A phenylalanine on a strand, with proline and isoleucine close by, is the landmark of this site on the Type I secretion C-terminal target domain protein from the Acinetobacter calcoaceticus/baumannii complex. Every structure and binding outcome described here is computed rather than measured.

The target sequence: MYVVCLSPVWDKAQIEQHIAEPVFGTTGNDVIETNIPNQSYSYILGDGADTVVFNILDNTDNLGGNVKTEWTDFNLVENDKIDFSQLLINDSGDLQDYITVKDTEAGLIISVDRDGSSQSTYHSQELILLTGKHYTLEDLMASNAFIH

The starting minibinder, 91 residues long: SLYELLKEFQYKMKILIALYQAYKNGKKSDFNRAEKIIKEAREEVSEELGDVGMDILETIRNDPKNKKLIRKKLQKFAAEVQASYNKLKAQ

Co-folded model of the target and the binder:
């Protein structure tokens, strides 16, 4: 979770823009669908093979109304998955054209270019942070972590 | 105040995340980070929040095989985090 400096003059809307809504899973396998545009989430999904689905299709921005979110306990060993299938436009089947990763101290930042590197209508944007994880894109692809 | 509610929520979230990481990963660095965050929360929010955080962290550290107890404590604290979020949103 990213904490921003709070200004005493911020109104409620400004504070809500800078806080992520917590989302808790069960002890079983969960499928969590986003359904509020421009809302950031902090997923704490617990045990089980969980799936986070990015299915907002607002075409007024680079991510269809999805904003950067945090999956705080993502784990490949538990077969956790990220579903981008609704975001991708003209998916060629070569995921490397659409997804990039950046390994940071805080974890792995995954970026999505909705129409791929060969198109210019959309640009790559940060979609999700896998907190405390340092996988490579190859690790994620080999484990079938992406649904596209 | 709204500032104090936000700070309480943010520390509760930081603690919960750090506790889940210590539980799922079990590395010494996860425990050290959780302990640092909990100590900060004690100073910045309340001794009660610090006590709750440390109780759960010590349960994970000292009884790591008792997953049912650990999950119960984590889920109870997660409910407190949700309540704090709901209170903040209701302002």
């Amino acid at each position: 979770m990213y904490v921003v400096c709070l200004s005493p003059v911020w109104d409620k809307a400004q504070i809500e823009q800078h806080i992520a809504e917590p989302v808790f899973g069960t002890t079983g396998n969960d499928v969590i669908e986003t359904n509020i545009p421009n809302q950031s989430y902090s997923y704490i999904l617990g045990d089980g093979a969980d799936t986070v689905v990015f299915n907002i299709l607002d075409n007024t921005d680079n991510l269809g109304g999805n904003v950067k979110t945090e999956w705080t306990d993502f784990n490949l060993v538990e077969n956790d998955k990220i579903d981008f299938s609704q975001l991708l436009i003209n998916d060629s089947g070569d995921l490397q054209d659409y997804i990039t990763v950046k390994d940071t101290e805080a974890g792995l930042i995954i970026s999505v270019d909705r129409d791929g590197s060969s198109q210019s209508t959309y640009h790559s944007q940060e979609l999700i942070l896998l907190t405390g994880k340092h996988y490579t894109l190859e690790d994620l692809m080999a484990s079938n972590a992406f649904i596209h | 105040s709204l500032y104090e509610l936000l700070k309480e929520f943010q520390y509760k979230m930081k603690i919960l995340i750090a506790l889940y990481q210590a539980y799922k990963n079990g590395k010494k660095s996860d425990f050290n980070r959780a302990e640092k965050i909990i100590k900060e929360a004690r100073e910045e929010v309340s001794e009660e929040l610090g006590d709750v955080g440390m109780d759960i962290l010590e349960t994970i550290r000292n009884d790591p095989k008792n997953k049912k107890l650990i999950r119960k404590k984590l889920q109870k604290f997660a409910a407190e985090v949700q309540a704090s979020y709901n209170k903040l949103k209701a302002q």

The binder meets the target with helices 1 and 4, and its L16, A78, V81 and Q82 gather around that phenylalanine, target F24. Each step is compared with the parent sequence, meaning the best design so far.

Step 1 combines Y20->W and K24->Y in helix 1. Binder Y20 rests on target I44 and G46, while K24 hydrogen-bonds to the backbone of target G46 and D73 and forms salt bridges with D73 and E78. Predicted binding is weaker, and the variant has no reliable placement on the target. Losing a positive charge beside these acids is a plausible cause, though the bulkier tryptophan may also matter.

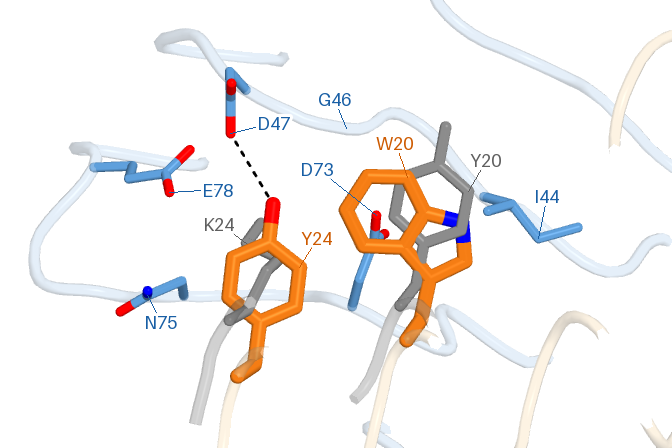
Y20->W and K24->Y, with old side chains in gray, new ones in orange, and target residues including I44, G46, D73 and E78 in blue. Throughout, dashed lines are the polar contacts of just the one model drawn; some don't hold up in repeat predictions, and the text doesn't count them.

Step 2 is M13->V, at a helix 1 residue lying against target P22 and I44. The variant is inferior by the score. Its binding mode is uncertain, but a short, branched valine probably cannot reach as far as methionine does.

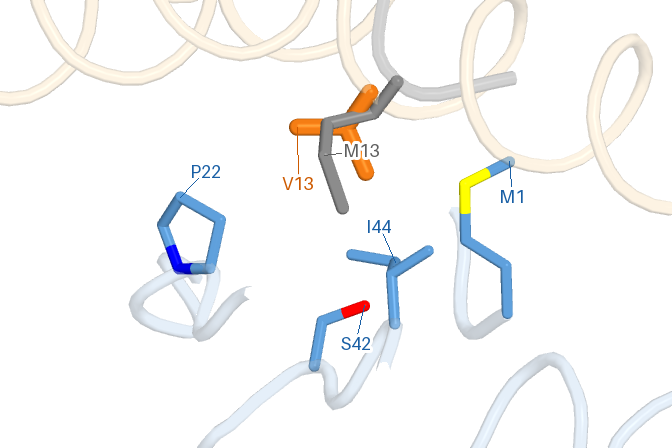
M13->V with target P22, S42 and I44.

In step 3, Q21->L and Y23->Q alter helix 1, where Q21 grazes target T72 and T131, and Y23 grazes target D47. The pair gives weaker predicted binding and no trustworthy model of the complex. Either original residue may offer a useful polar group, but their effects cannot be separated.

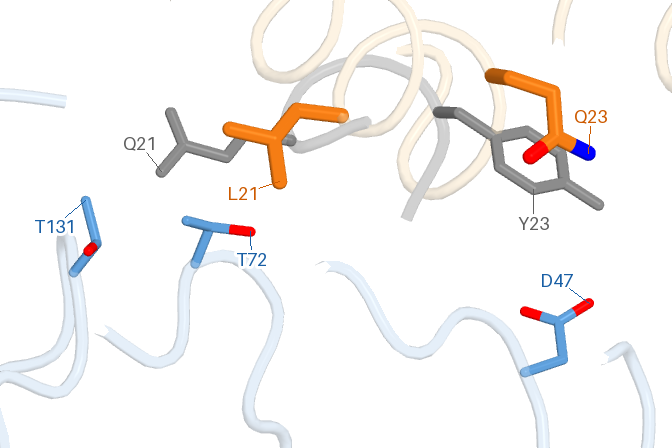
Q21->L and Y23->Q with target D47, T72 and T131.

Step 4 pairs Y3->I, at a helix 1 position with no consistent target contact, with Q21->M beside target T72 and T131. This design is inferior by the score, and its docking is unresolved. Both variants that make position 21 nonpolar lose ground, which hints that the amide matters, although each carries a second mutation.

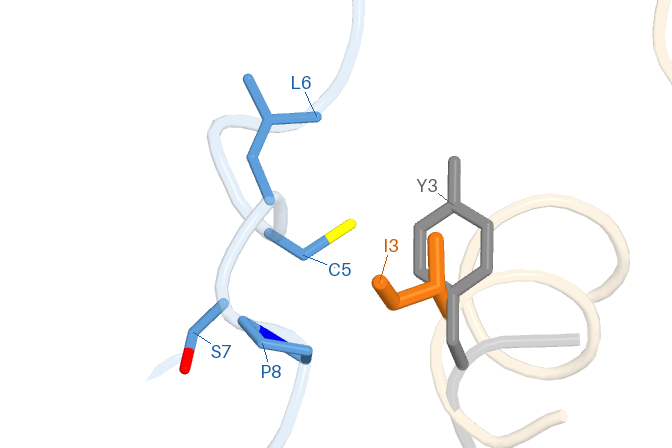
Y3->I with target L6, S7 and P8.

Step 5, A78->V, enlarges a helix 4 residue that sits against target F24. Predicted binding is about the same, so the parent sequence keeps alanine. Valine touches the same ring, and its extra methyl groups seem to fit without adding much.

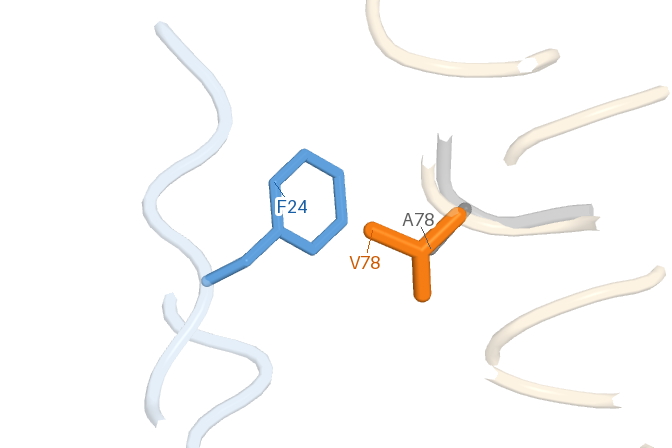
A78->V with target F24.

Step 6 makes Y3->F, removing the hydroxyl from a tyrosine that lacks a steady partner. By the score it is a tie, and Y3 stays. The phenylalanine skims target S7 and P8, and binder L6 picks up target W10, apparently to little effect.

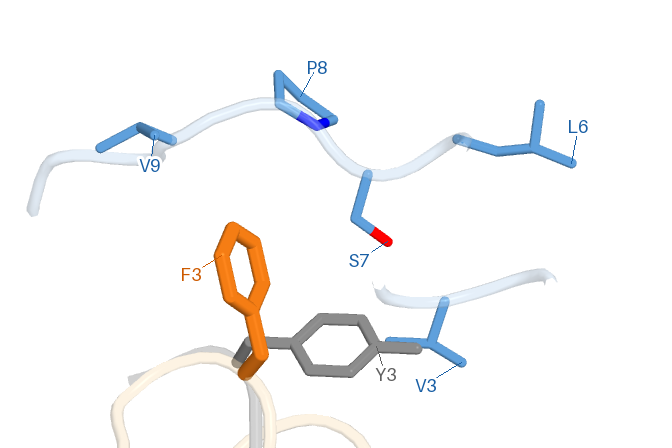
Y3->F with target L6, S7 and P8.

Step 7 is R71->H in helix 4, where the arginine forms a salt bridge with target D47. Predicted binding is stronger, and this becomes the parent sequence. Histidine hydrogen-bonds to D47 and also lies against target T27, while binder K89 loses its contact with target E16. A compact polar side chain may suit this spot better than a long, flexible charged one.

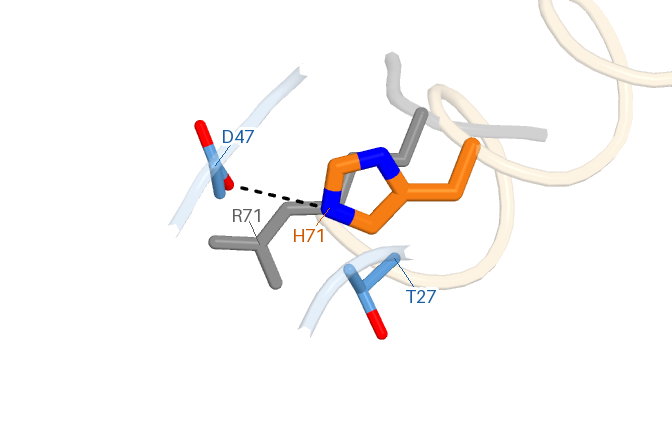
R71->H with target T27 and D47.

Step 8 brings together L16->I, at a helix 1 contact with target F24, and K27->E, at a loop residue with no regular target partner. The result is far superior by the score, and both mutations are carried forward. Binder I16 still meets F24 and E27 remains off the interface, so the contacts do not explain the gain. A snugger fit on the ring or a changed charge balance could contribute, but neither mutation is tested alone.

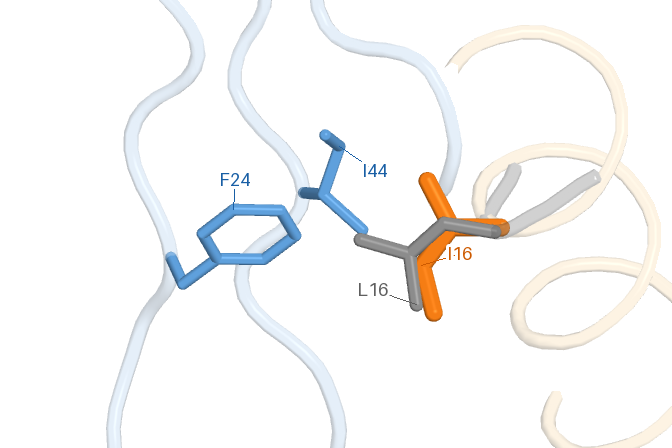
L16->I with target F24 and I44.

Step 9 introduces I17->L and Y85->E. In the parent sequence, I17 on helix 1 touches target I44 and T72, and Y85 on helix 4 lies across target I19, E21 and P22. Predicted binding is much weaker, with no dependable bound arrangement. Replacing a broad aromatic ring with a negative charge next to E21 looks costly, though the leucine may share the blame.

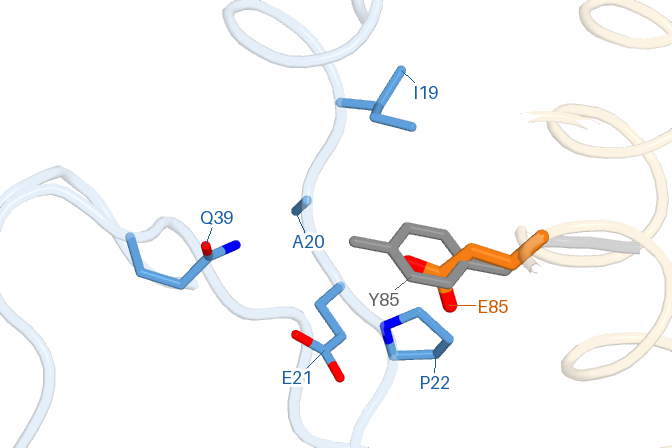
Y85->E, with the variant overlaid on the earlier design's pose, beside target I19, E21 and P22.

Step 10 takes I17->L, again at the contact with target I44 and T72, and adds A78->L opposite target F24. This variant is far inferior by the score and cannot be placed with confidence. Leucine may be too large at 78 even though valine fits. Alternatively, position 17 may need the shape of isoleucine, since this drop and the previous one share that mutation.

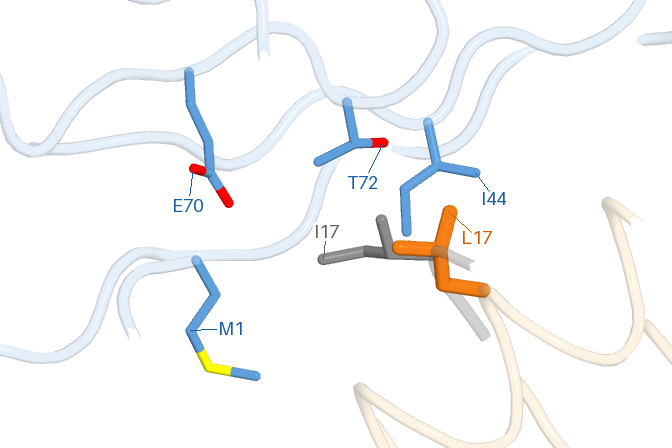
I17->L with target I44, E70 and T72.

In step 11, Q75->H changes a helix 4 residue that only brushes target T27. Predicted binding holds level, and the mutation is not kept. Histidine makes the same glancing contact, suggesting a peripheral position, while binder K89 loses its backbone hydrogen bond to target K12.

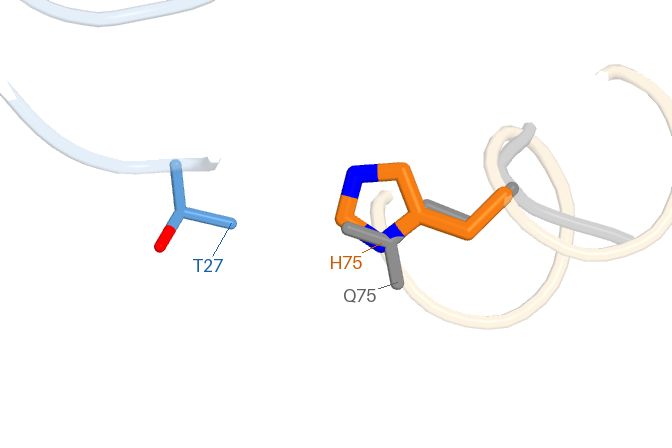
Q75->H with target T27.

Step 12 is K89->Y near the end of helix 4. In the current parent sequence, the lysine touches target E16 and makes a backbone hydrogen bond to target K12. The score ranks the variant as inferior. Yet tyrosine contacts and hydrogen-bonds to both residues. Elsewhere, binder L2 gains target W10 and binder F9 gains target P22, while binder Y3 loses target L6. These contacts do not account for the decline, though a positive charge near E16 may be worth more than the added bonds.

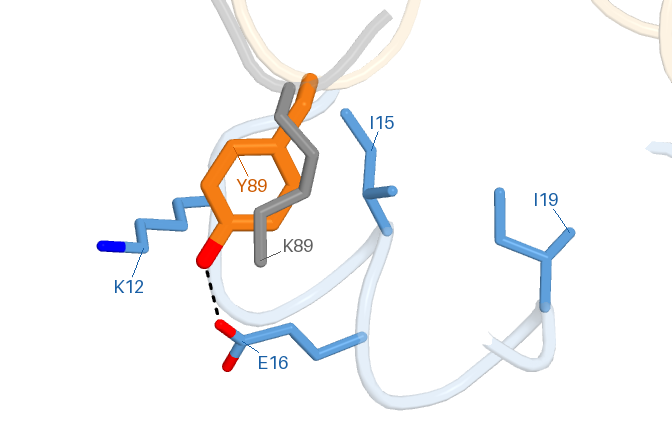
K89->Y with target K12, I15, E16 and I19.

Step 13, H71->N, replaces the histidine that touches target T27 and hydrogen-bonds to target D47. Stronger predicted binding makes this the new parent sequence. Asparagine keeps both interactions, while binder F9 gains target P22 and binder L6 loses target W10. The trend from arginine through histidine to asparagine suggests that a small hydrogen-bond donor fits here most easily.

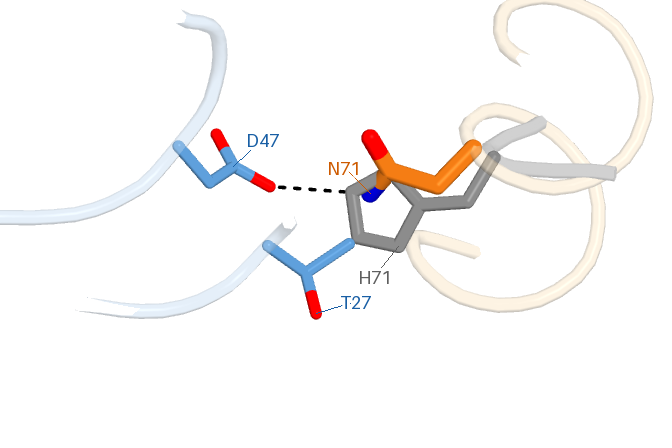
H71->N with target T27 and D47.

Step 14 tries A90->V at the end of helix 4, in marginal contact with target K12. The score is essentially unchanged, so alanine remains. Valine engages K12 just as faintly, probably because the position lies at the rim of the site.

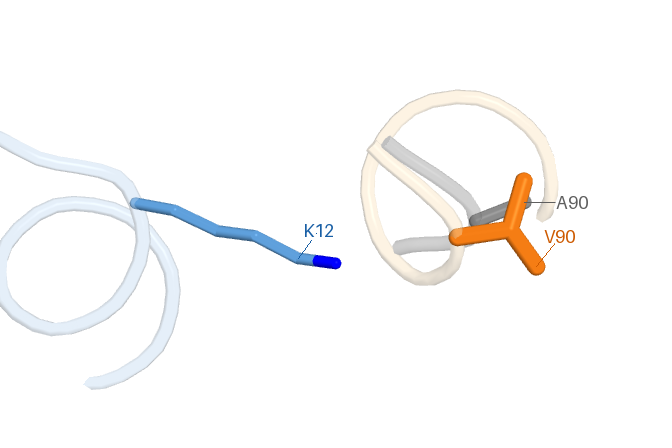
A90->V with target K12.

Step 15 joins Q75->R with A90->S. The glutamine lightly touches target G25, T26 and T27, and the alanine skims target K12. Predicted binding is comparable, and neither mutation is adopted. Arginine hydrogen-bonds to the G25 backbone, serine has no steady partner, and binder L6 loses target I15. A hydrogen bond at the edge may gain little because water competes for it.

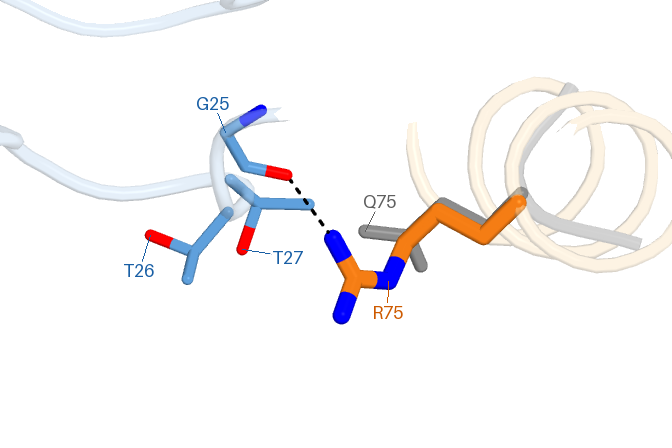
Q75->R with target G25, T26 and T27.

Step 16 is Y3->V, where the tyrosine now grazes target L6 and P8. Neither design is superior by the score, so the parent sequence stands. Valine settles against P8 while binder L6 loses target I15, which may be an even trade.

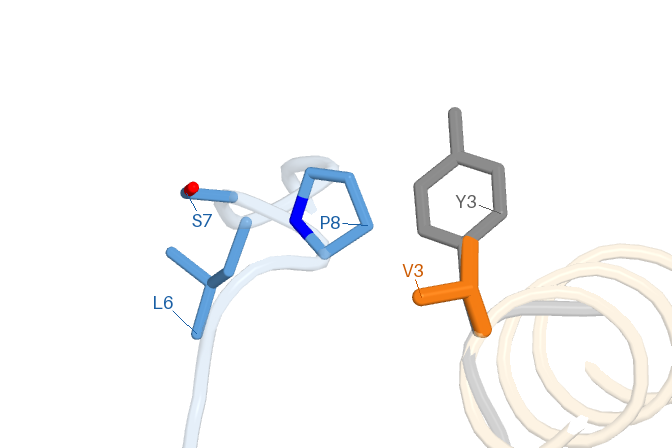
Y3->V with target L6, S7 and P8.

Step 17 makes K14->M at a helix 1 position without a lasting target contact. There is no real change in predicted binding, and lysine is retained. Methionine finds no partner either, which likely explains the indifference.

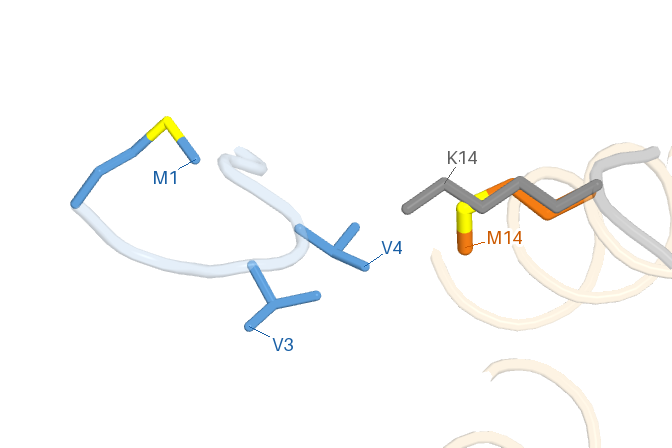
K14->M with target M1, V3 and V4.

The best design overall comes from step 13. It carries L16->I, K27->E and R71->N, is far superior to the start by the score, and has a confidently predicted interface.

Its sequence: SLYELLKEFQYKMKIIIALYQAYKNGEKSDFNRAEKIIKEAREEVSEELGDVGMDILETIRNDPKNKKLINKKLQKFAAEVQASYNKLKAQ

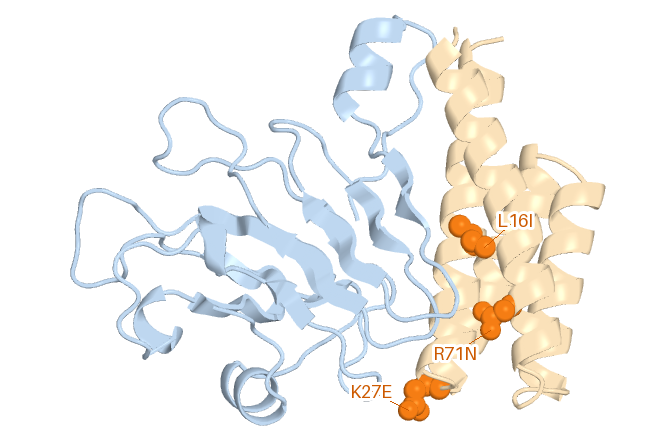
The whole final complex, with the target in pale blue, the binder in pale orange and side chains that differ from the start as orange spheres.

For this target, the predictions favor a closely fitted hydrophobic center. Binder I16, V81 and a small residue at 78, alanine or valine, surround target F24. Binder F9 and the long M13 cover target P22, I17 and Y20 meet target I44, and the aromatic Y85 spans target I19, E21 and P22. The I16 comes with E27 in the loop, and the two are best kept together because their contributions are unresolved.

Around that center, the models favor polar groups matched to the target's acids: lysine at 24 for D73, E78 and D80, a compact donor such as asparagine at 71 for D47, and lysine over tyrosine at 89 near E16. In the final model, binder Y23 also hydrogen-bonds to target D47, and Q21 to the backbone of target T72. The mutations tried at 14, 75 and 90, and those tried alone at 3, make little difference. The predictions argue against shortening M13 to valine. On the less certain evidence of paired mutations, they also disfavor leucine at 17 or 78, an acid at 85, a nonpolar residue at 21, and replacing Y20, Y23 or K24.